Scientist: The target is a bacterial BrnT family toxin, with this sequence: MLLFEWDSDKAKKNLQTHGASFEEASTTFGDPLSLTIHDPLHSEREERFVLIGYSYANRLLIVVHTERGDRTRIVSARKATPKERNQYREENAKRQ

The starting nanobody is: QVQLQESGGGLVQAGGSLRLSCTTSGFGLFSPAGSWFRQAPGEEREFVGAINEAGDRTDYADSVKGRFTISRDNAKNTFYLQMNSLKTEDTAVYYCAADYDSDEWRSEDPDYWGQGTQVTVSS

Predicted structure:
């Protein structure tokens, strides 16, 4: 069971900038074909990850998130580029 | 192990042109937002311009608008700064920067930075 959180002002800015709500972004975690990488940004304190997966609205999104105890904090979300979409398909084809 | 590497810097006469490249690696299958900054001796680092992940939105500092153009080739994991009509005040070390979070590509503190490349514009 995943619990999500986010900064509300960041969510509003993200929706205006990228056309993706953090509510929709949270649904990408239900994509069984999603791919996630660890982003070793800097810091010893913040574990940052980048996920690509389909949302409930059937859009392929890139979601930046951190993990905080039993919660997932969404930092940003945007639509995948055409190259990223092709890579998602190719990577999943290799693993099937 | 994200890495950014600038290339294309050098000496050019005022009125001339230069094209800088920033090659990225370590982002895996993801395309980051890209940006350029510059720092002249004794000055604060300043924003030059930025390009979004897909390459279809750009933004520029007023001081370079109309003279500089940012583009990218996601197949090559590279973005570019085309500098035209160069002035002596464009002399600086130019840095490329990148971020997974698009909002960060317009901030003073992008997550990932290149080493910098010197551009010198002589009169």

All structures and binding effects here are computed predictions that only experiments could confirm.

What happens with proline in place of Ser102 in the binder's CDR3, numbering each chain sequentially?

Colleague: That variant scores below the starting design, which remains the parent. Ser102 only grazes target His18, and with proline the binder cannot be placed reliably. Proline restricts the backbone, but the contacts don't explain the loss.

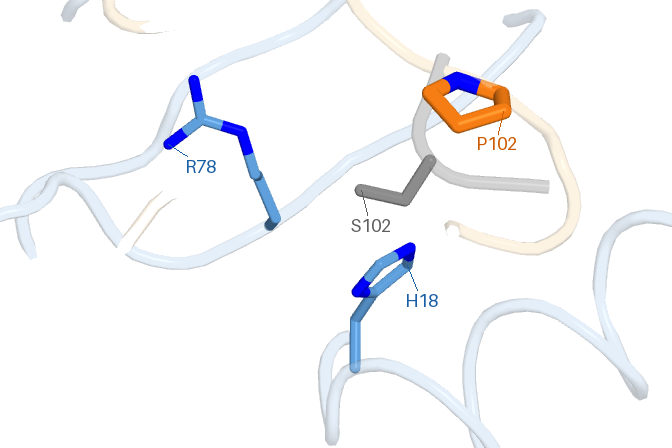
Proline in place of binder Ser102, overlaid on the parent's pose near target His18 and Arg78, with the old side chain gray, the new one orange and target residues blue. Dashes in these pictures mark polar contacts in a single prediction; a bond that most other predictions lack is treated as absent in the text.

Scientist: What about valine in place of Ser31, in CDR1?

Colleague: The modelled interaction gets much stronger, and this becomes the parent. Valine keeps serine's backbone hydrogen bonds to target Arg78 and Glu84 and adds packing against Lys83 and Glu84. Those charged helix residues have nonpolar stems, which probably suit a small hydrophobic neighbour. Elsewhere, binder Leu29 reaches target Leu35 and binder Asp101 hydrogen-bonds to target Ser76, although binder Asp99 approaches the target's similarly charged Asp39.

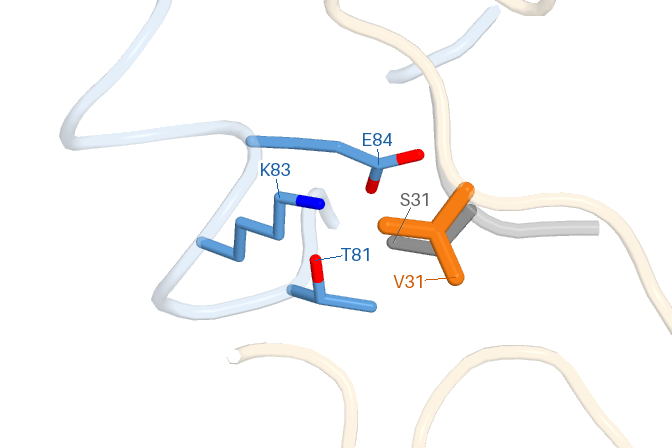
Valine in place of binder Ser31, with target Thr81, Lys83 and Glu84.

Scientist: And asparagine in place of Tyr112, in CDR3?

Colleague: It scores far below the parent. Tyrosine hydrogen-bonds to target Asp39 and rests against Asp39 and Leu41, whereas asparagine, apparently too short for either job, merely brushes Leu41. Binder Val2 now meets that leucine, and binder Asp111 no longer sits close to the negative charge of target Asp39, but binder Leu29 loses target Leu35.

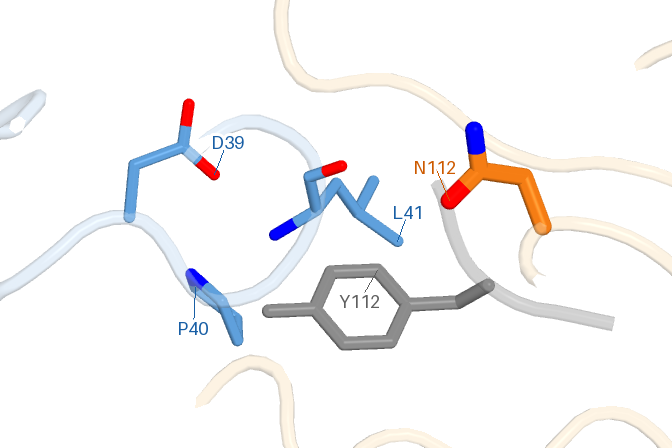
Asparagine in place of binder Tyr112, with target Asp39, Pro40 and Leu41.

Scientist: Suppose the binder has isoleucine in place of Val31, proline in place of Ser102 and glutamate in place of Asp103.

Colleague: Together they make the modelled interaction much weaker. In the parent, Val31 fits against the target's helix and Asp103 forms a salt bridge with target Lys10. Longer side chains could disturb either contact, and proline could reshape CDR3, but the variant has no dependable bound structure and the blame can't be assigned.

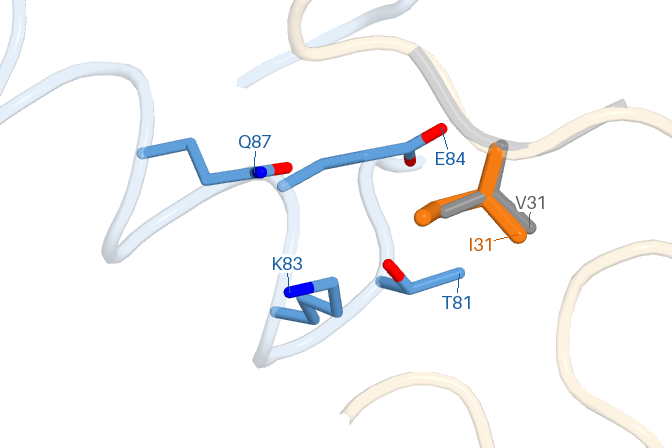
Isoleucine in place of binder Val31, with target Thr81, Lys83, Glu84 and Gln87.

Scientist: What does proline in place of Ser102 do alone, now that the parent carries Val31?

Colleague: The variant scores far below the parent. Where serine hardly reaches target His18, proline lies against His18, Ser76 and Arg78, and the like-charge pairing of binder Asp99 with target Asp39 disappears. These changes look favorable, so they don't account for the result. Added contact need not improve predicted binding.

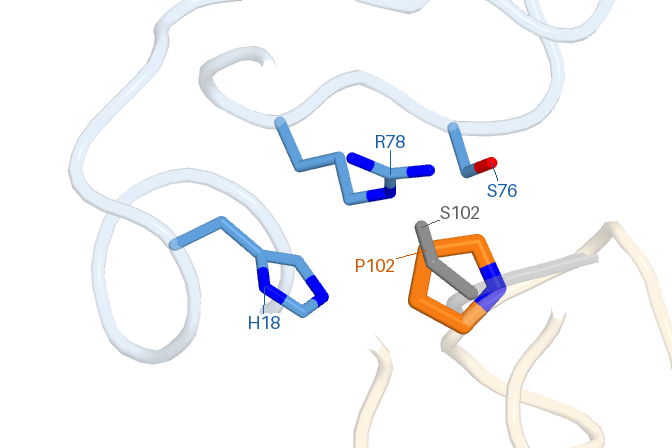
Proline in place of binder Ser102, with target His18, Ser76 and Arg78.

Scientist: How does leucine in place of Tyr100, also in CDR3, fare?

Colleague: It scores about level with the parent, which stays. Tyrosine covers target Ile37, Asp39 and Val50, while leucine retains only Val50. That suggests the aromatic ring is dispensable if a nonpolar side chain still meets this valine.

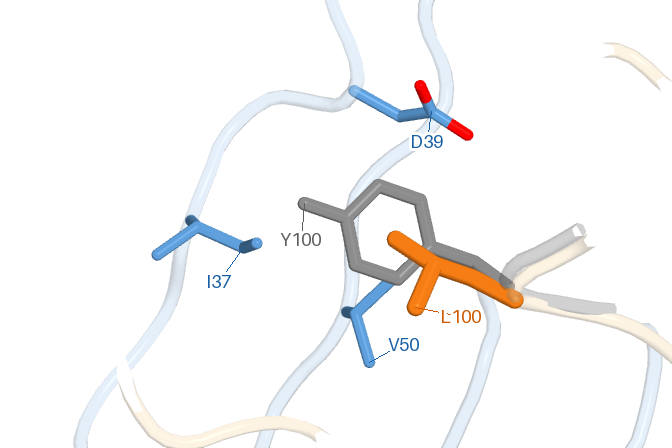
Leucine in place of binder Tyr100, with target Ile37, Asp39 and Val50.

Scientist: Take isoleucine in place of Val31, serine in place of Glu53 in CDR2, and arginine in place of Tyr100.

Colleague: The modelled interaction becomes far weaker, and no trustworthy binding arrangement emerges. Serine cannot reproduce Glu53's salt bridge to target Arg78, arginine brings a charge toward nonpolar target Ile37 and Val50, and isoleucine may crowd the helix. Any of the three might contribute.

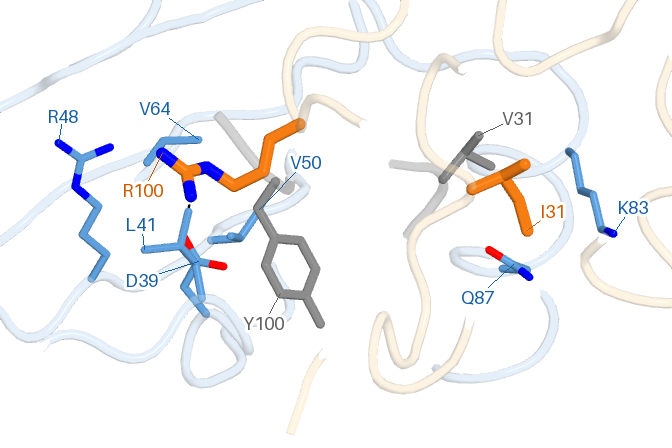
Arginine in place of binder Tyr100 and isoleucine in place of Val31, with target Asp39, Leu41, Arg48, Val50, Val64, Lys83 and Gln87.

Scientist: What about phenylalanine in place of Val31?

Colleague: That scores far below the parent. Valine sits against target Lys83 and Glu84 while its backbone makes hydrogen bonds. A ring may not fit at such close range, though the variant's placement is too uncertain to show it.

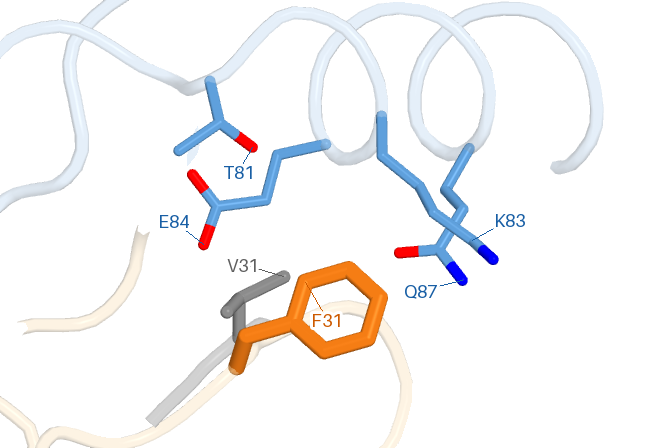
Phenylalanine in place of binder Val31, with target Thr81, Lys83, Glu84 and Gln87.

Scientist: And tyrosine in place of Val31?

Colleague: Again the modelled interaction is much weaker, without a settled pose. A hydroxyl could in principle pair with the target's polar helix residues, but it comes on an equally bulky ring, so size is a plausible problem.

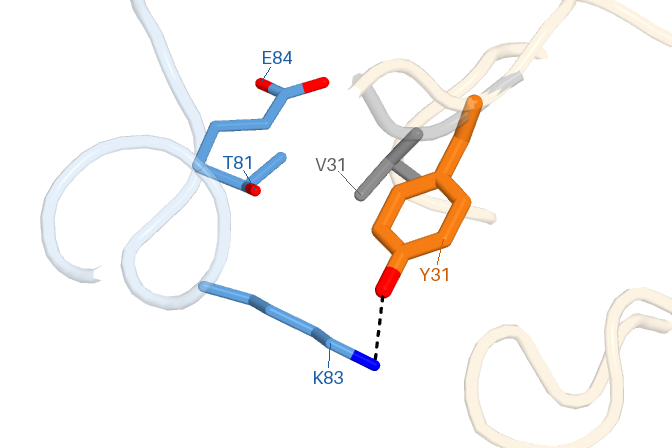
Tyrosine in place of binder Val31, with target Thr81, Lys83 and Glu84.

Scientist: How about lysine in place of Val31?

Colleague: Lysine also scores far below valine. One might expect a salt bridge to target Glu84, but no reliable complex is predicted. Target Lys83 and Arg78 could repel the new charge, and a long, flexible chain is probably a poor replacement for valine's compact packing.

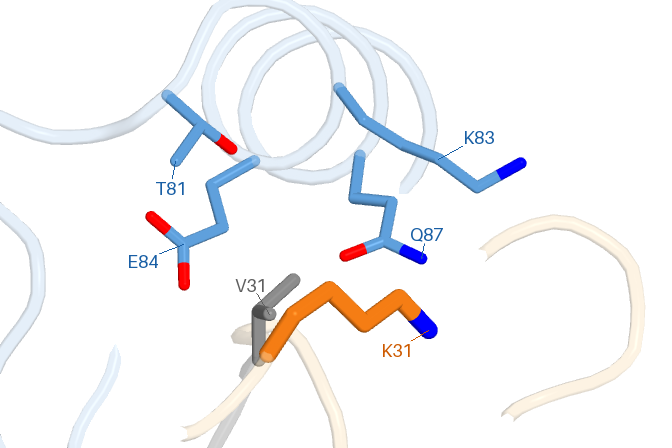
Lysine in place of binder Val31, with target Thr81, Lys83, Glu84 and Gln87.

Scientist: What comes of tryptophan in place of Phe27, in CDR1?

Colleague: The modelled interaction is essentially unchanged, and the parent keeps phenylalanine. Either ring only skims target Ile37, so the extra bulk seems to find little to grip or collide with.

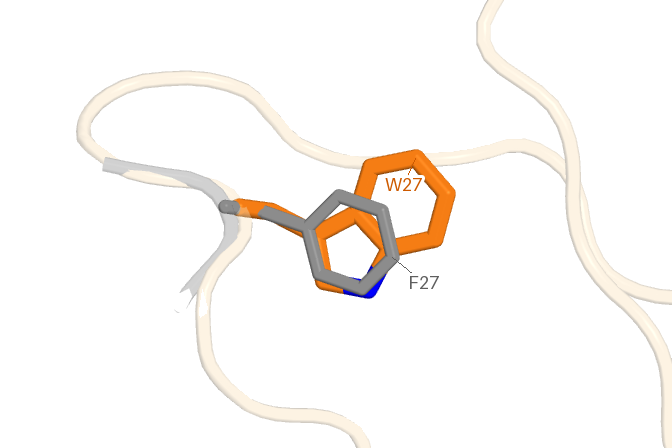
Tryptophan in place of binder Phe27, with no target residue near enough to draw.

Scientist: And arginine in place of Phe30, in the same loop?

Colleague: This variant scores far below the parent. Phe30 nestles against target Ile37, Val50, Leu51, Ile52 and Ile62, a hydrophobic patch on the strands. Arginine leaves the binder's position unresolved, probably because burying a charge there means shedding water with no opposite charge in the patch to compensate.

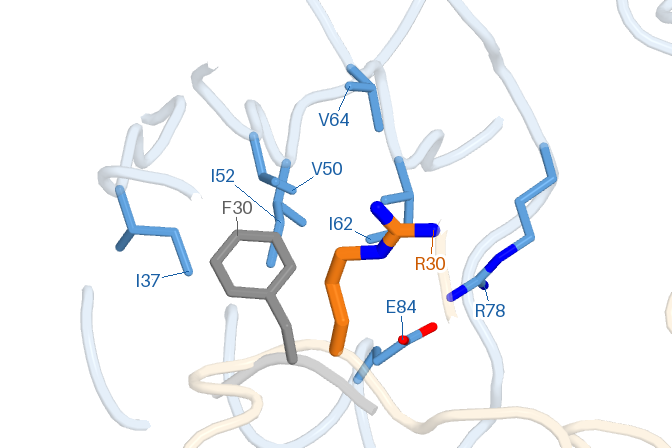
Arginine in place of binder Phe30, with target Ile37, Val50, Ile52, Ile62, Val64, Arg78 and Glu84.

Scientist: Consider serine in place of Arg57 in CDR2, leucine in place of Tyr100 and proline in place of Ser102.

Colleague: The combination scores above the parent, and all three substitutions carry forward. Arg57 lightly touches target Thr17 and His18, while serine makes no lasting contact. Leu100 packs against target Asp39 and Val50, Pro102 meets target Ser76 and Arg78, and binder Asp99 is no longer close to target Asp39.

Alone, the leucine is neutral and the proline harmful, and Ser57 is never tested separately. The substitutions may depend on one another, but none can take the credit.

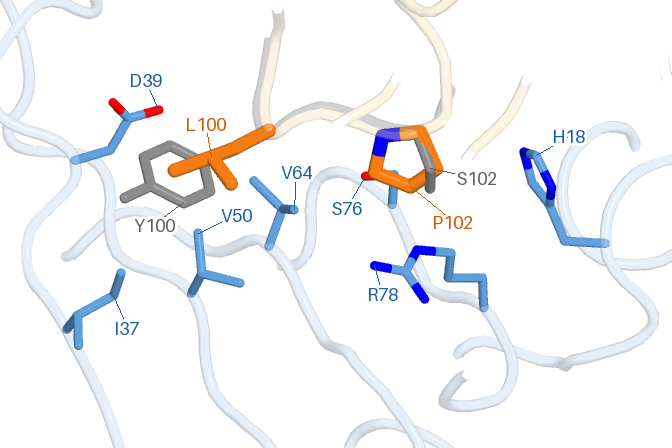
Leucine in place of binder Tyr100 and proline in place of Ser102, with target His18, Ile37, Asp39, Val50, Val64, Ser76 and Arg78.

Scientist: What happens with lysine in place of Leu100?

Colleague: The modelled interaction gets much weaker, and the bound geometry becomes uncertain. Leucine lies against both target Asp39 and Val50. Although the aspartate offers an opposite charge, the position seems to need uncharged packing, which tyrosine and leucine both supply.

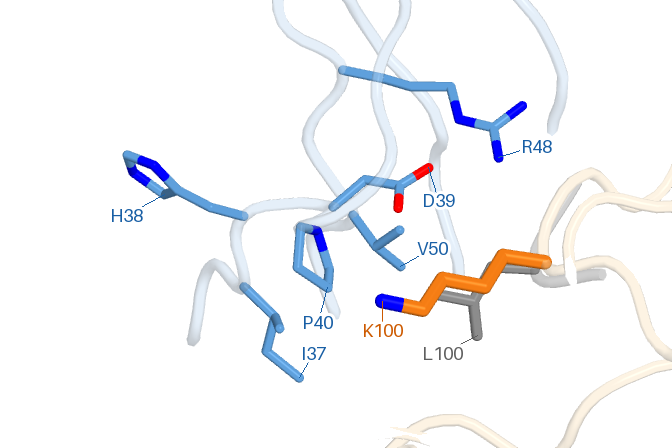
Lysine in place of binder Leu100, with target Ile37, His38, Asp39, Pro40, Arg48 and Val50.

Scientist: And tyrosine in place of Ala54, in CDR2?

Colleague: It scores above the parent and replaces it. Alanine scarcely reaches target Thr81. Tyrosine leans on that threonine and hydrogen-bonds to the backbone of target Lys79, so its length and polar tip likely engage surface that alanine leaves unused.

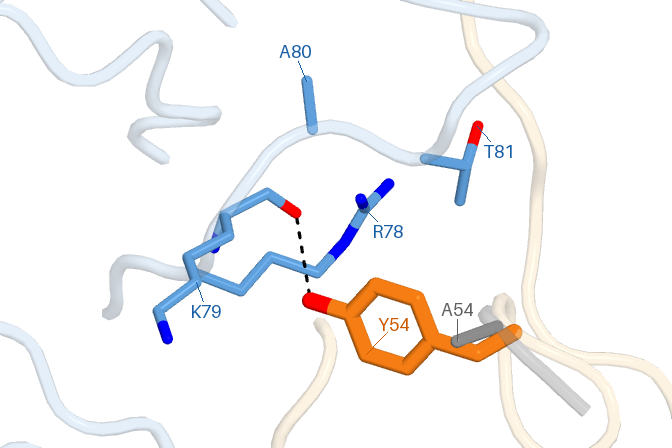
Tyrosine in place of binder Ala54, with target Arg78, Lys79, Ala80 and Thr81.

Scientist: What about methionine in place of Phe30, isoleucine in place of Leu100 and alanine in place of Asp103?

Colleague: The modelled interaction is far weaker, so the parent stands. Methionine keeps most of the target's hydrophobic patch but loses Leu51, and isoleucine keeps target Asp39 but loses Val50. Alanine gives up Asp103's salt bridge to target Lys10 and hydrogen bond to His18, leaving only glancing contacts. Binder Pro102 gains a backbone hydrogen bond to target His18, while framework Asn74 stops packing against target Lys83. The separate costs can't be untangled.

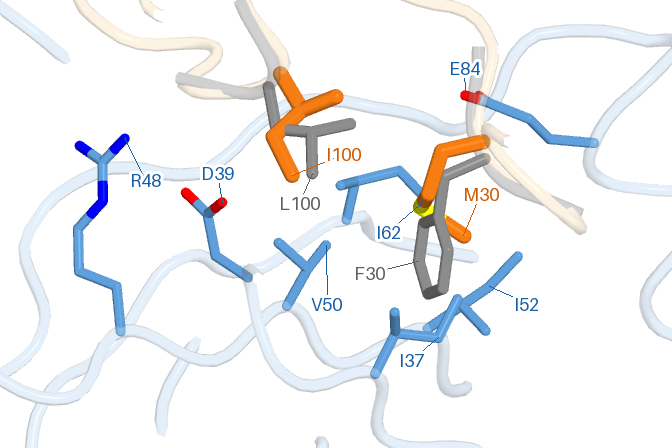
Methionine in place of binder Phe30 and isoleucine in place of Leu100, with target Ile37, Asp39, Arg48, Val50, Ile52, Ile62 and Glu84.

Scientist: Which design is best overall?

Colleague: The one carrying Val31, Tyr54, Ser57, Leu100 and Pro102. It scores far above the start, and its interface is predicted with confidence. Its sequence is: QVQLQESGGGLVQAGGSLRLSCTTSGFGLFVPAGSWFRQAPGEEREFVGAINEYGDSTDYADSVKGRFTISRDNAKNTFYLQMNSLKTEDTAVYYCAADLDPDEWRSEDPDYWGQGTQVTVSS

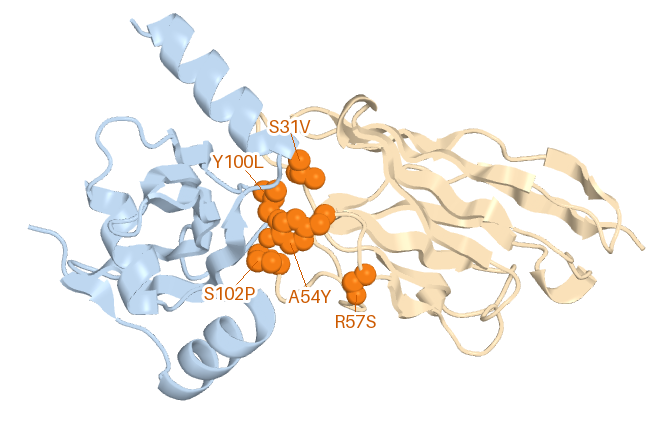
The final complex, with the target pale blue, the binder pale orange and side chains that differ from the start as orange spheres.

Scientist: So what does this target want from a binder?

Colleague: In CDR1, the predictions favor a hydrophobic ring at position 30 for the target's strand patch and a compact valine at 31 against its helix. They favor tyrosines that both pack and hydrogen-bond, at 54 beside target Lys79 and Thr81 and at 112 beside target Asp39 and Leu41. Position 100 suits leucine or tyrosine reaching target Val50.

Acidic binder residues meet the target's positive charges in the final model: Glu53 pairs with Arg78, Asp103 with Lys10, and Asp99, Asp101 and Asp111 with Arg48, though no variant isolates their value.

The predictions argue against rings at 31, positive charges at 30, 31 or 100, and shortening Tyr112 to asparagine. Proline at 102 is unfavorable alone and is supported only in the company of Ser57 and Leu100.